Our target was a UmuC domain-containing protein from Halomonas.

The target's sequence: MIGLVDCNSFYVSCERVFQPRLNGLAVGVLSNNDGCVIALSTELKALGIKMGTPAFEIQHLVRQGRLQLLSSNYELYGDMSQRVQEVLEEFSAGVEPYSIDEMFVRFDGFEPGMLLDHARQLHHKVRQYTGIPVCVASPPRAPWPSSPTGQQRRSPPMAVCAY

The starting minibinder's sequence: MSEEAKLLRKLYKVILEEIKRRGPRAHWTVEELQLLYAAKKARDSGSIEELFERIKNARPDMSDEEVKRLVEELIERAEKQ

Co-folded model of the target and the binder:
């Protein structure tokens, strides 16, 4: 059984760990190359700001105190990604990173009826030891001994998210 | 290099080794991560003021006076190494 862990708005989440005053605020992280938004808090999205927006187009909102923009800190993001992976490795059957903010986790040897509880545990442990909120989604249920009808069954993915 | 920069390198090493003794990286607390990050940024800048600012940012619950005392304690510990 394979689950997907993804770190919603990962760069913002990393910054908030070290600046808790950013919690609940409209925050964006800028690329180092072009000064364009590459990560957004939910609050910043609610202001209508999009991925890729150049900082100069919204600097007036910064001056008005409506939002904050941070330079990217890829060294921090890489370290925090590795810490998330290390926590997941302790509380799962194995981890395969896909990107800095997405990781596959194995639930091998877990009872199917306990997968939601395991996903909740992973979410809680990652939050406890890194401060990073994650979503843990299980794949659509593999065919548990097939339905007697032989119908293809699709279950919605199970997901545990922090907001 | 300045004495401040040398001291901050020692501070970072002291903090890192203390945290490592408490357990594997997967069990470091958020407070330990915040402190280690502050020490790292101070080391990289060579500035004790950076240490103060990073701790203040991580700990909005602490007054400026409380942060100053913590910084002074950390510096004293590093000086003893």
């Amino acid at each position: 059984m394979i689950g997907l862990v993804d770190c919603n708005s990962f760069y913002v989440s990393c910054e908030r760990v070290f600046q808790p005053r950013l919690n609940g605020l409209a925050v964006g992280v800028l690329s180092n190359n072009d000064g364009c938004v590459i990560a957004l808090s939910t609050e910043l999205k609610a202001l209508g700001i999009k991925m890729g927006t150049p900082a100069f187009e919204i600097q007036h909102l910064v001056r008005q105190g409506r939002l904050q923009l941070l330079s990217s800190n890829y060294e921090l993001y890489g370290d925090m990604s590795q810490r998330v992976q290390e926590v997941l490795e302790e509380f799962s059957a194995g981890v395969e990173p896909y990107s800095i903010d997405e990781m596959f986790v194995r639930f091998d040897g877990f009872e199917p009826g306990m997968l939601l509880d395991h996903a909740r545990q992973l979410h809680h442990k990652v939050r406890q030891y890194t401060g990073i909120p994650v979503c843990v989604a299980s794949p659509p249920r593999a065919p548990w001994p097939s339905s007697p009808t032989g119908q293809q069954r699709r279950s919605p993915p199970m997901a545990v998210c922090a907001y | 290099m300045s004495e401040e920069a040398k001291l901050l390198r020692k501070l970072y090493k002291v903090i890192l080794e203390e945290i490592k003794r408490r357990g594997p990286r997967a069990h470091w607390t958020v407070e330990e991560l915040q402190l280690l990050y502050a020490a790292k940024k101070a080391r990289d800048s060579g500035s004790i003021e950076e240490l103060f600012e990073r701790i203040k940012n991580a700990r909005p619950d602490m007054s400026d006076e409380e942060v100053k005392r913590l910084v002074e304690e950390l510096i004293e510990r590093a000086e003893k190494q």

Every structure and every effect on binding here was predicted by computer, and none was measured.

## Variant 1: L36M/K40A/K56L

We began with three mutations in the starting design, our first template. The binder's Lys40 formed a salt bridge with the target's Glu75, while Leu36 and Lys56 only grazed the target's Arg83 and Arg21, respectively.

Together, the mutations made predicted binding much weaker. Neither Met36 nor Ala40 held a steady contact, although the backbone of Leu56 and the neighboring Asn57 both gained hydrogen bonds to Arg21. The lost salt bridge was a plausible culprit, but it was not tested separately. The template stayed as it was.

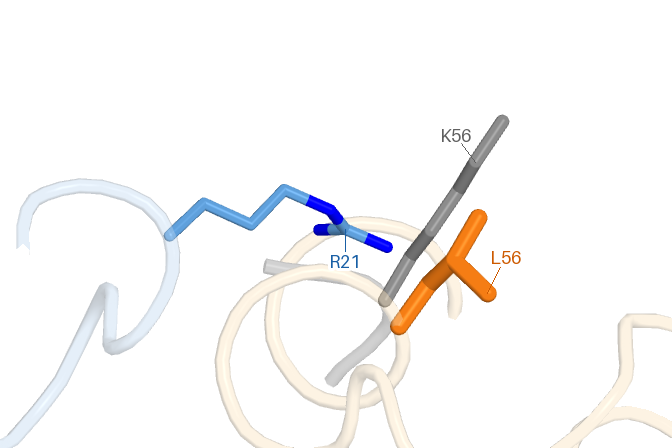
K56L beside the target's Arg21, with the old side chain in gray, the new one in orange and target residues in blue. In every panel, a dashed line is a polar contact in that particular model; some don't hold up in repeat predictions, and the text doesn't count them.

## Variant 2: A26M/W28V/A58I

In the binder's loop, Ala26 rested against the target's Glu86 and Val87, and Trp28 against its Arg83. Over in helix 3, Ala58 brushed the target's Phe18 and Pro20.

The computed effect on binding was strongly unfavorable, and the model could not place the binder with confidence. Replacing two alanines with bulkier residues may have crowded the interface, or shrinking the tryptophan may have removed support. We kept the template.

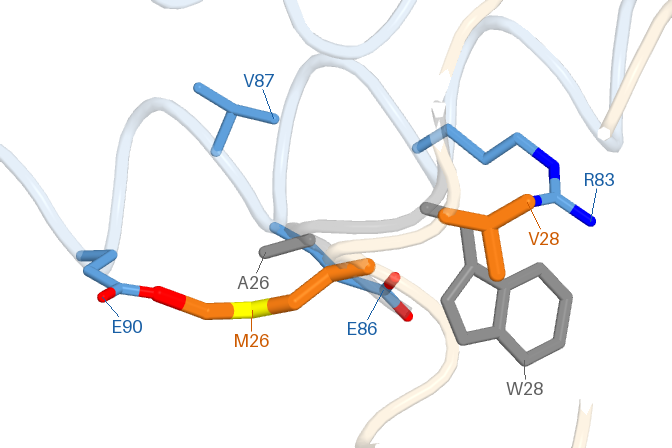
A26M/W28V with the target's Arg83, Glu86, Val87 and Glu90.

## Variant 3: Y37K

Next came a single mutation in helix 2. The binder's Tyr37 lay against the target's Phe18 and Leu76 and made a hydrogen bond to its Asn73.

Scoring Y37K suggested far poorer binding, with no reliable docked arrangement. Think of what tyrosine offered: a flat ring for two hydrophobic neighbors and a hydroxyl for a polar one. A flexible, charged lysine probably could not do both jobs, and Tyr37 stayed.

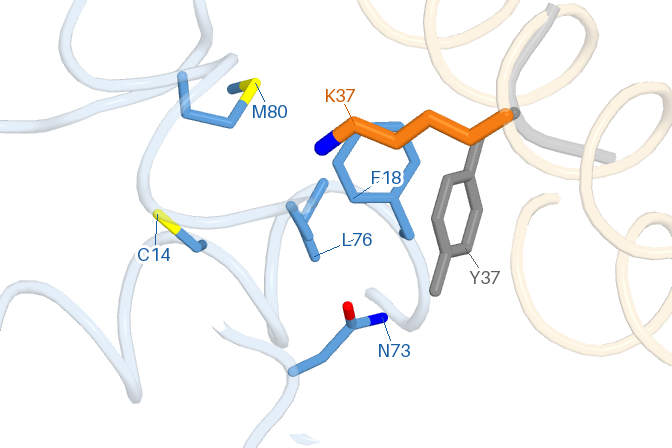
Y37K overlaid on the template's pose, with the target's Phe18, Asn73 and Leu76 among the residues drawn.

## Variant 4: N57D

The binder's Asn57, in helix 3, made only glancing contact with the target's stretch from Phe18 to Arg21.

With N57D adopted, the target was expected to be held more tightly. Asp57 settled against the target's Gln19 and formed a salt bridge with Arg21, which also gained a hydrogen bond to the backbone of the binder's Lys56. Aspartate is about the size of asparagine, so it likely supplied a complementary charge without demanding more room. This variant became the template.

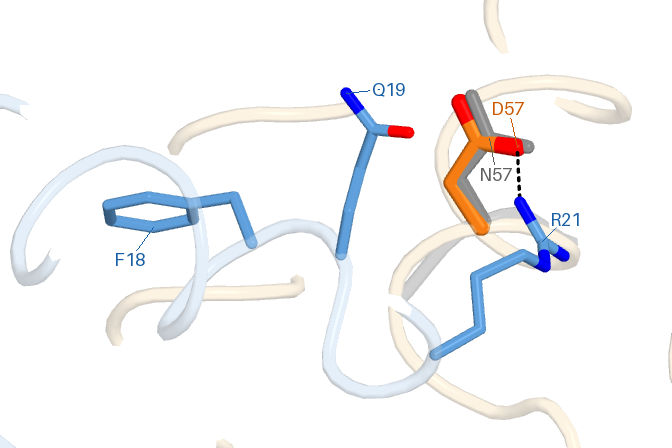
N57D with the target's Phe18, Gln19 and Arg21.

## Variant 5: Q34L/K41L/D57E

In helix 2, the binder's Gln34 hydrogen-bonded to the backbone of the target's Val17 and leaned on Phe18, while Lys41 just reached the target's Asn73. Asp57 had its new contacts with Gln19 and Arg21.

This trio likely disfavored complex formation by a wide margin, and the prediction gave no trustworthy pose. Leucine's side chain cannot make Gln34's hydrogen bond, and glutamate puts its charge farther out than aspartate does. Either could have mattered, as could the mutation at position 41. The template was unchanged.

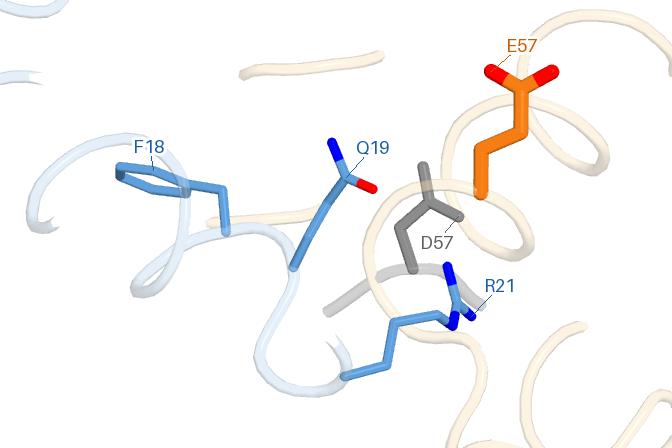
D57E superimposed on the template's pose, with the target's Phe18, Gln19 and Arg21.

## Variant 6: V30P/Y37R/D57E

The binder's Val30, early in helix 2, sat against the target's Thr130. Tyr37 contacted the target's Phe18, Leu76 and Asn73, and Asp57 its Gln19 and Arg21.

In the model, these mutations greatly weakened binding and left the binder's placement uncertain. Arginine in place of Tyr37 recalled the earlier lysine, though proline might also have disturbed the local backbone. Notice that Glu57 had now appeared twice, never alone, so its own effect remained unknown. None of the three was kept.

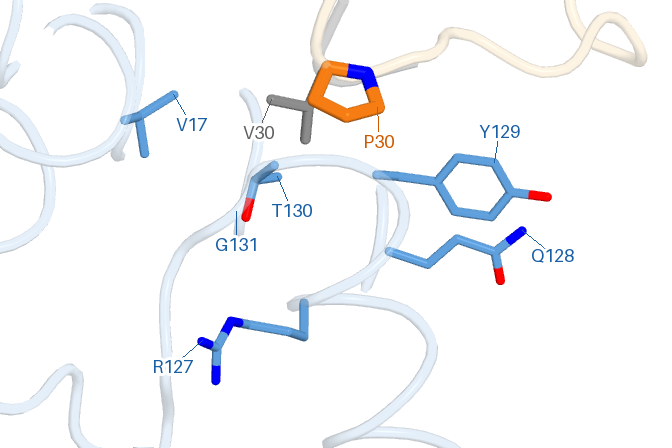
V30P overlaid on the template's pose, with the target's Val17 and its stretch from Arg127 to Gly131.

## Variant 7: A58M

Here we returned to the binder's Ala58, which lightly touched the target's Phe18 and Pro20.

A58M made modelled binding far weaker. Met58 did pack against Phe18, but Tyr37 lost its hydrogen bond to the target's Asn73, Lys56 its backbone bond to Arg21, and Asp57 its contact with Gln19. The larger side chain probably pushed the binder out of register, which would also fit the earlier variant carrying isoleucine here. Alanine stayed.

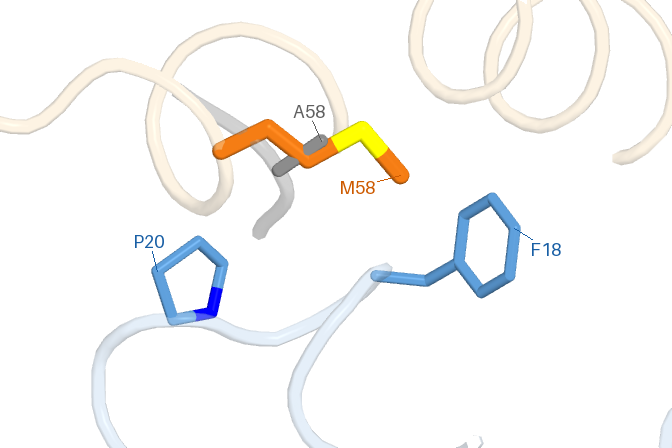
A58M with the target's Phe18 and Pro20.

## Variant 8: Y37E

This time a negative charge replaced the binder's Tyr37, the partner of the target's Phe18, Leu76 and Asn73.

The predicted effect was unfavorable, though milder than with lysine. Glu37 still touched Phe18 but gave up both Leu76 and the hydrogen bond to Asn73. Since neither charge matched tyrosine, the position seemed to depend on the ring's shape and its hydroxyl. The template kept Tyr37.

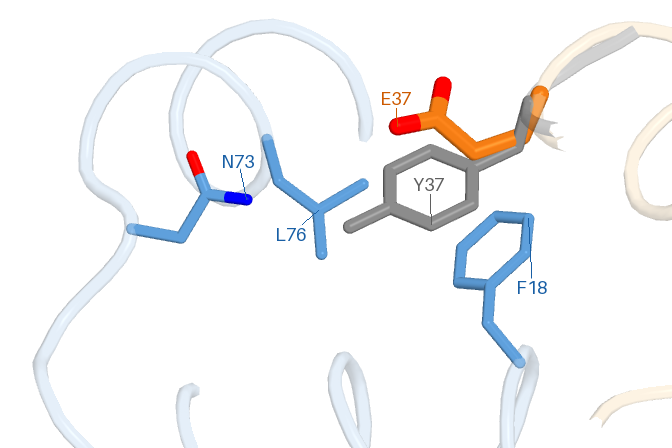
Y37E with the target's Phe18, Asn73 and Leu76.

## Variant 9: V14A/I19L/E50V

The binder's Val14 and Ile19, in helix 1, and Glu50, in helix 3, had no lasting contact with the target.

Scoring this variant suggested essentially unchanged binding, and the new residues made no steady contacts either. Curiously, both the Lys56 backbone bond and the Asp57 salt bridge to the target's Arg21 disappeared. The contacts did not explain why that cost so little, a caution against crediting Asp57's benefit to the salt bridge alone. We stayed with the template.

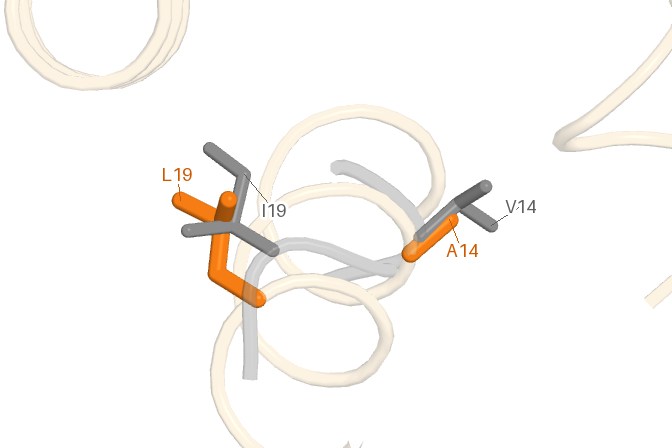
V14A/I19L, with no target residue close enough to be drawn.

## Variant 10: R54K

The binder's Arg54, in helix 3, likewise had no regular partner on the target.

With R54K, the target was predicted to be held about equally tightly. Lys54 kept the positive charge and found no partner either. The bond from Lys56's backbone to the target's Arg21 dropped out again, suggesting that it contributed little. The mutation was not carried forward.

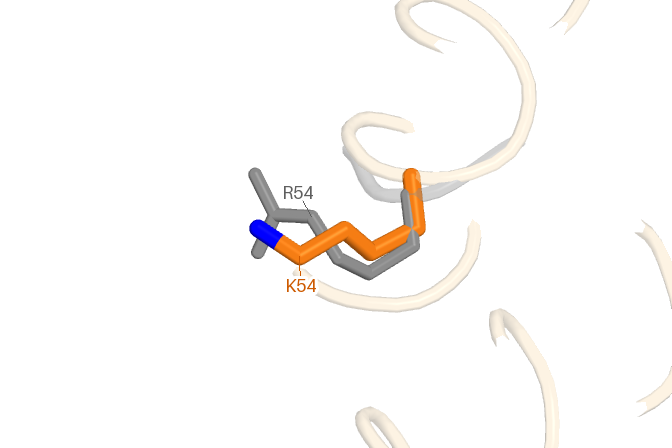
R54K, with no target residue within drawing distance.

## Variant 11: K56R

What about the binder's Lys56 itself? In the template, it bonded to the target's Arg21 through its backbone.

K56R likely left complex formation unaffected. Arg56 made the same hydrogen bond, as you might expect of a contact that does not use the side chain. The template retained lysine.

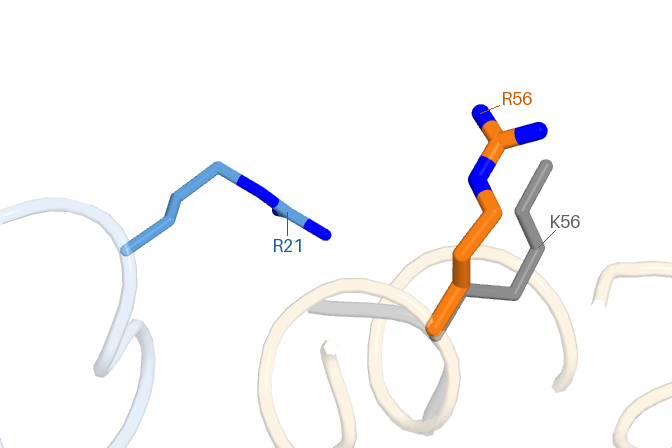
K56R with the target's Arg21.

## Variant 12: I19L/H27I/E31P

In the binder's loop, His27 touched the target's Glu90 and Tyr129 and hydrogen-bonded to Glu90. The binder's Ile19, in helix 1, and Glu31, near the start of helix 2, made no steady contacts.

In the model, this combination strengthened binding. Ile27 kept the packing against Tyr129 but let go of Glu90, and Leu19 and Pro31 found no steady partners. Elsewhere, the binder's Trp28 came away from the target's Arg83, and Leu33 from Phe18.

Those losses hardly explained a gain. Perhaps isoleucine suited the aromatic ring of Tyr129, or proline steadied the helix's first turn, but no variant separated these effects. All three mutations entered the template.

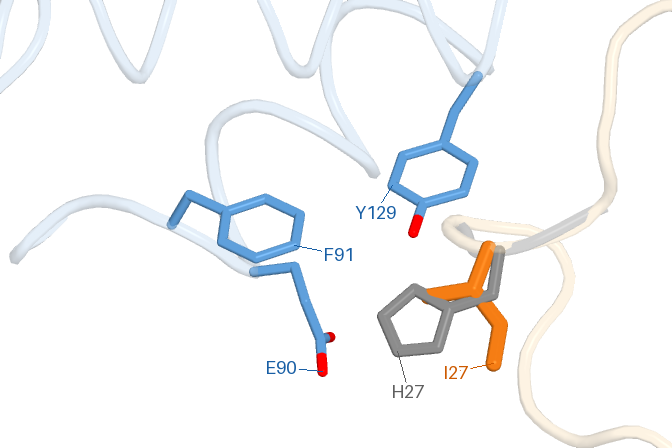
H27I with the target's Glu90, Phe91 and Tyr129.

## Variant 13: R25Q

The binder's Arg25, in the same loop, formed salt bridges with the target's Asp79 and Glu86. It also lay against Arg83, despite their like charges.

R25Q made predicted binding much weaker. Gln25 hydrogen-bonded to Arg83 and Glu86 and packed against the latter, but both salt bridges were gone. Apparently, pairing with two acids was worth more than relieving the nearby repulsion. Arg25 remained.

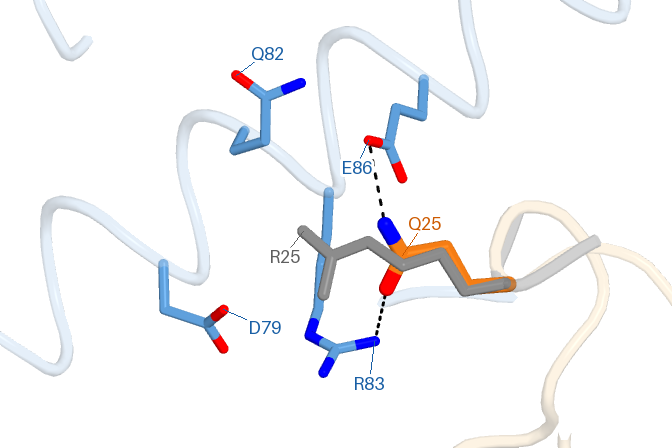
R25Q with the target's Asp79, Gln82, Arg83 and Glu86.

## Variant 14: L16E

The binder's Leu16, in helix 1, made no persistent contact with the target.

The computed effect of L16E on binding was essentially null. Glu16 did not engage the target either, which probably explained why so different a side chain was tolerated. The template was left alone.

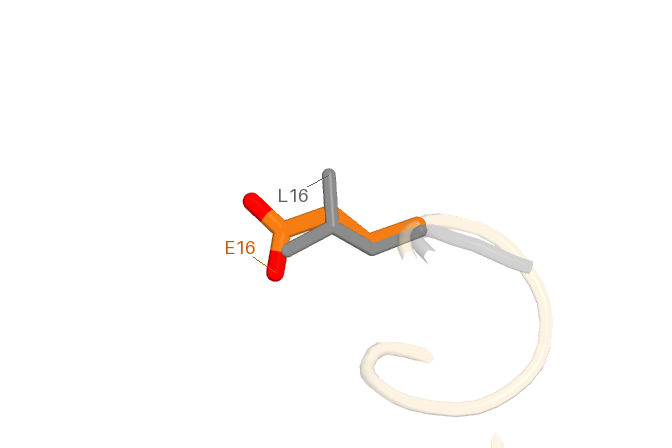
L16E, with no target residue near enough to be shown.

## Variant 15: Q34D

The binder's Gln34 still rested on the target's Phe18 and hydrogen-bonded to the backbone of Val17.

Scoring Q34D suggested far poorer binding, and no dependable pose emerged. Aspartate is shorter, charged and normally unable to donate a side-chain hydrogen bond. Together with the earlier variant carrying leucine here, this suggested a need for glutamine's reach and neutral amide. Gln34 stayed.

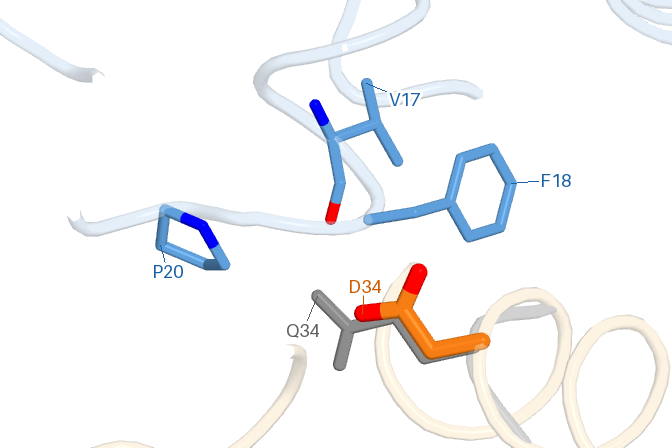
Q34D superimposed on the template's pose, with the target's Val17, Phe18 and Pro20.

## What the predictions favored

The best design was variant 12, which carried I19L/H27I/E31P/N57D. It had a confidently modelled interface and was predicted to bind better than the starting design.

Its sequence: MSEEAKLLRKLYKVILEELKRRGPRAIWTVPELQLLYAAKKARDSGSIEELFERIKDARPDMSDEEVKRLVEELIERAEKQ

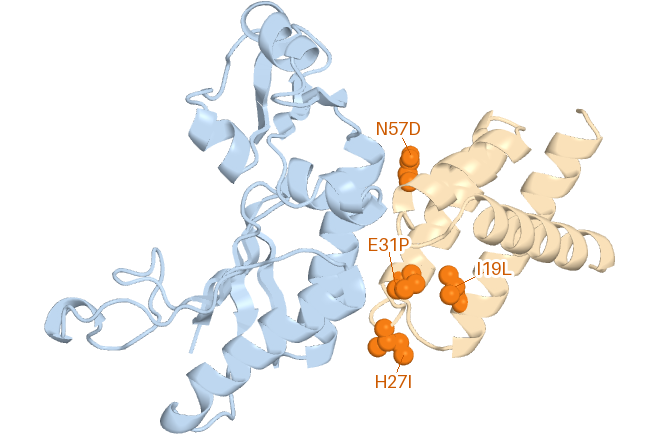
The whole final complex, with the target in pale blue, the binder in pale orange and side chains that differ from the start as orange spheres.

So what did this target want? The predictions favored arginine at binder position 25 for the target's Asp79 and Glu86, glutamine at 34 for Val17's backbone and Phe18, and tyrosine at 37 for Phe18, Leu76 and Asn73. In helix 3, they favored aspartate at 57, facing Gln19 and Arg21, with a small alanine beside it at 58.

Other positions were tested only in combination, so the evidence was softer. The best design had the binder's Ala26 against Glu86, Val87 and Glu90, Ile27 against Tyr129, Val30 against Thr130, and Lys40 paired with Glu75. Its Leu33 and Pro60, never mutated, rested on the target's Arg83 and Pro20.

The mutations to avoid, by these predictions, were those that neutralized position 25, put a charged residue in place of Gln34 or Tyr37, or added bulk at 58, even when a new contact came with them.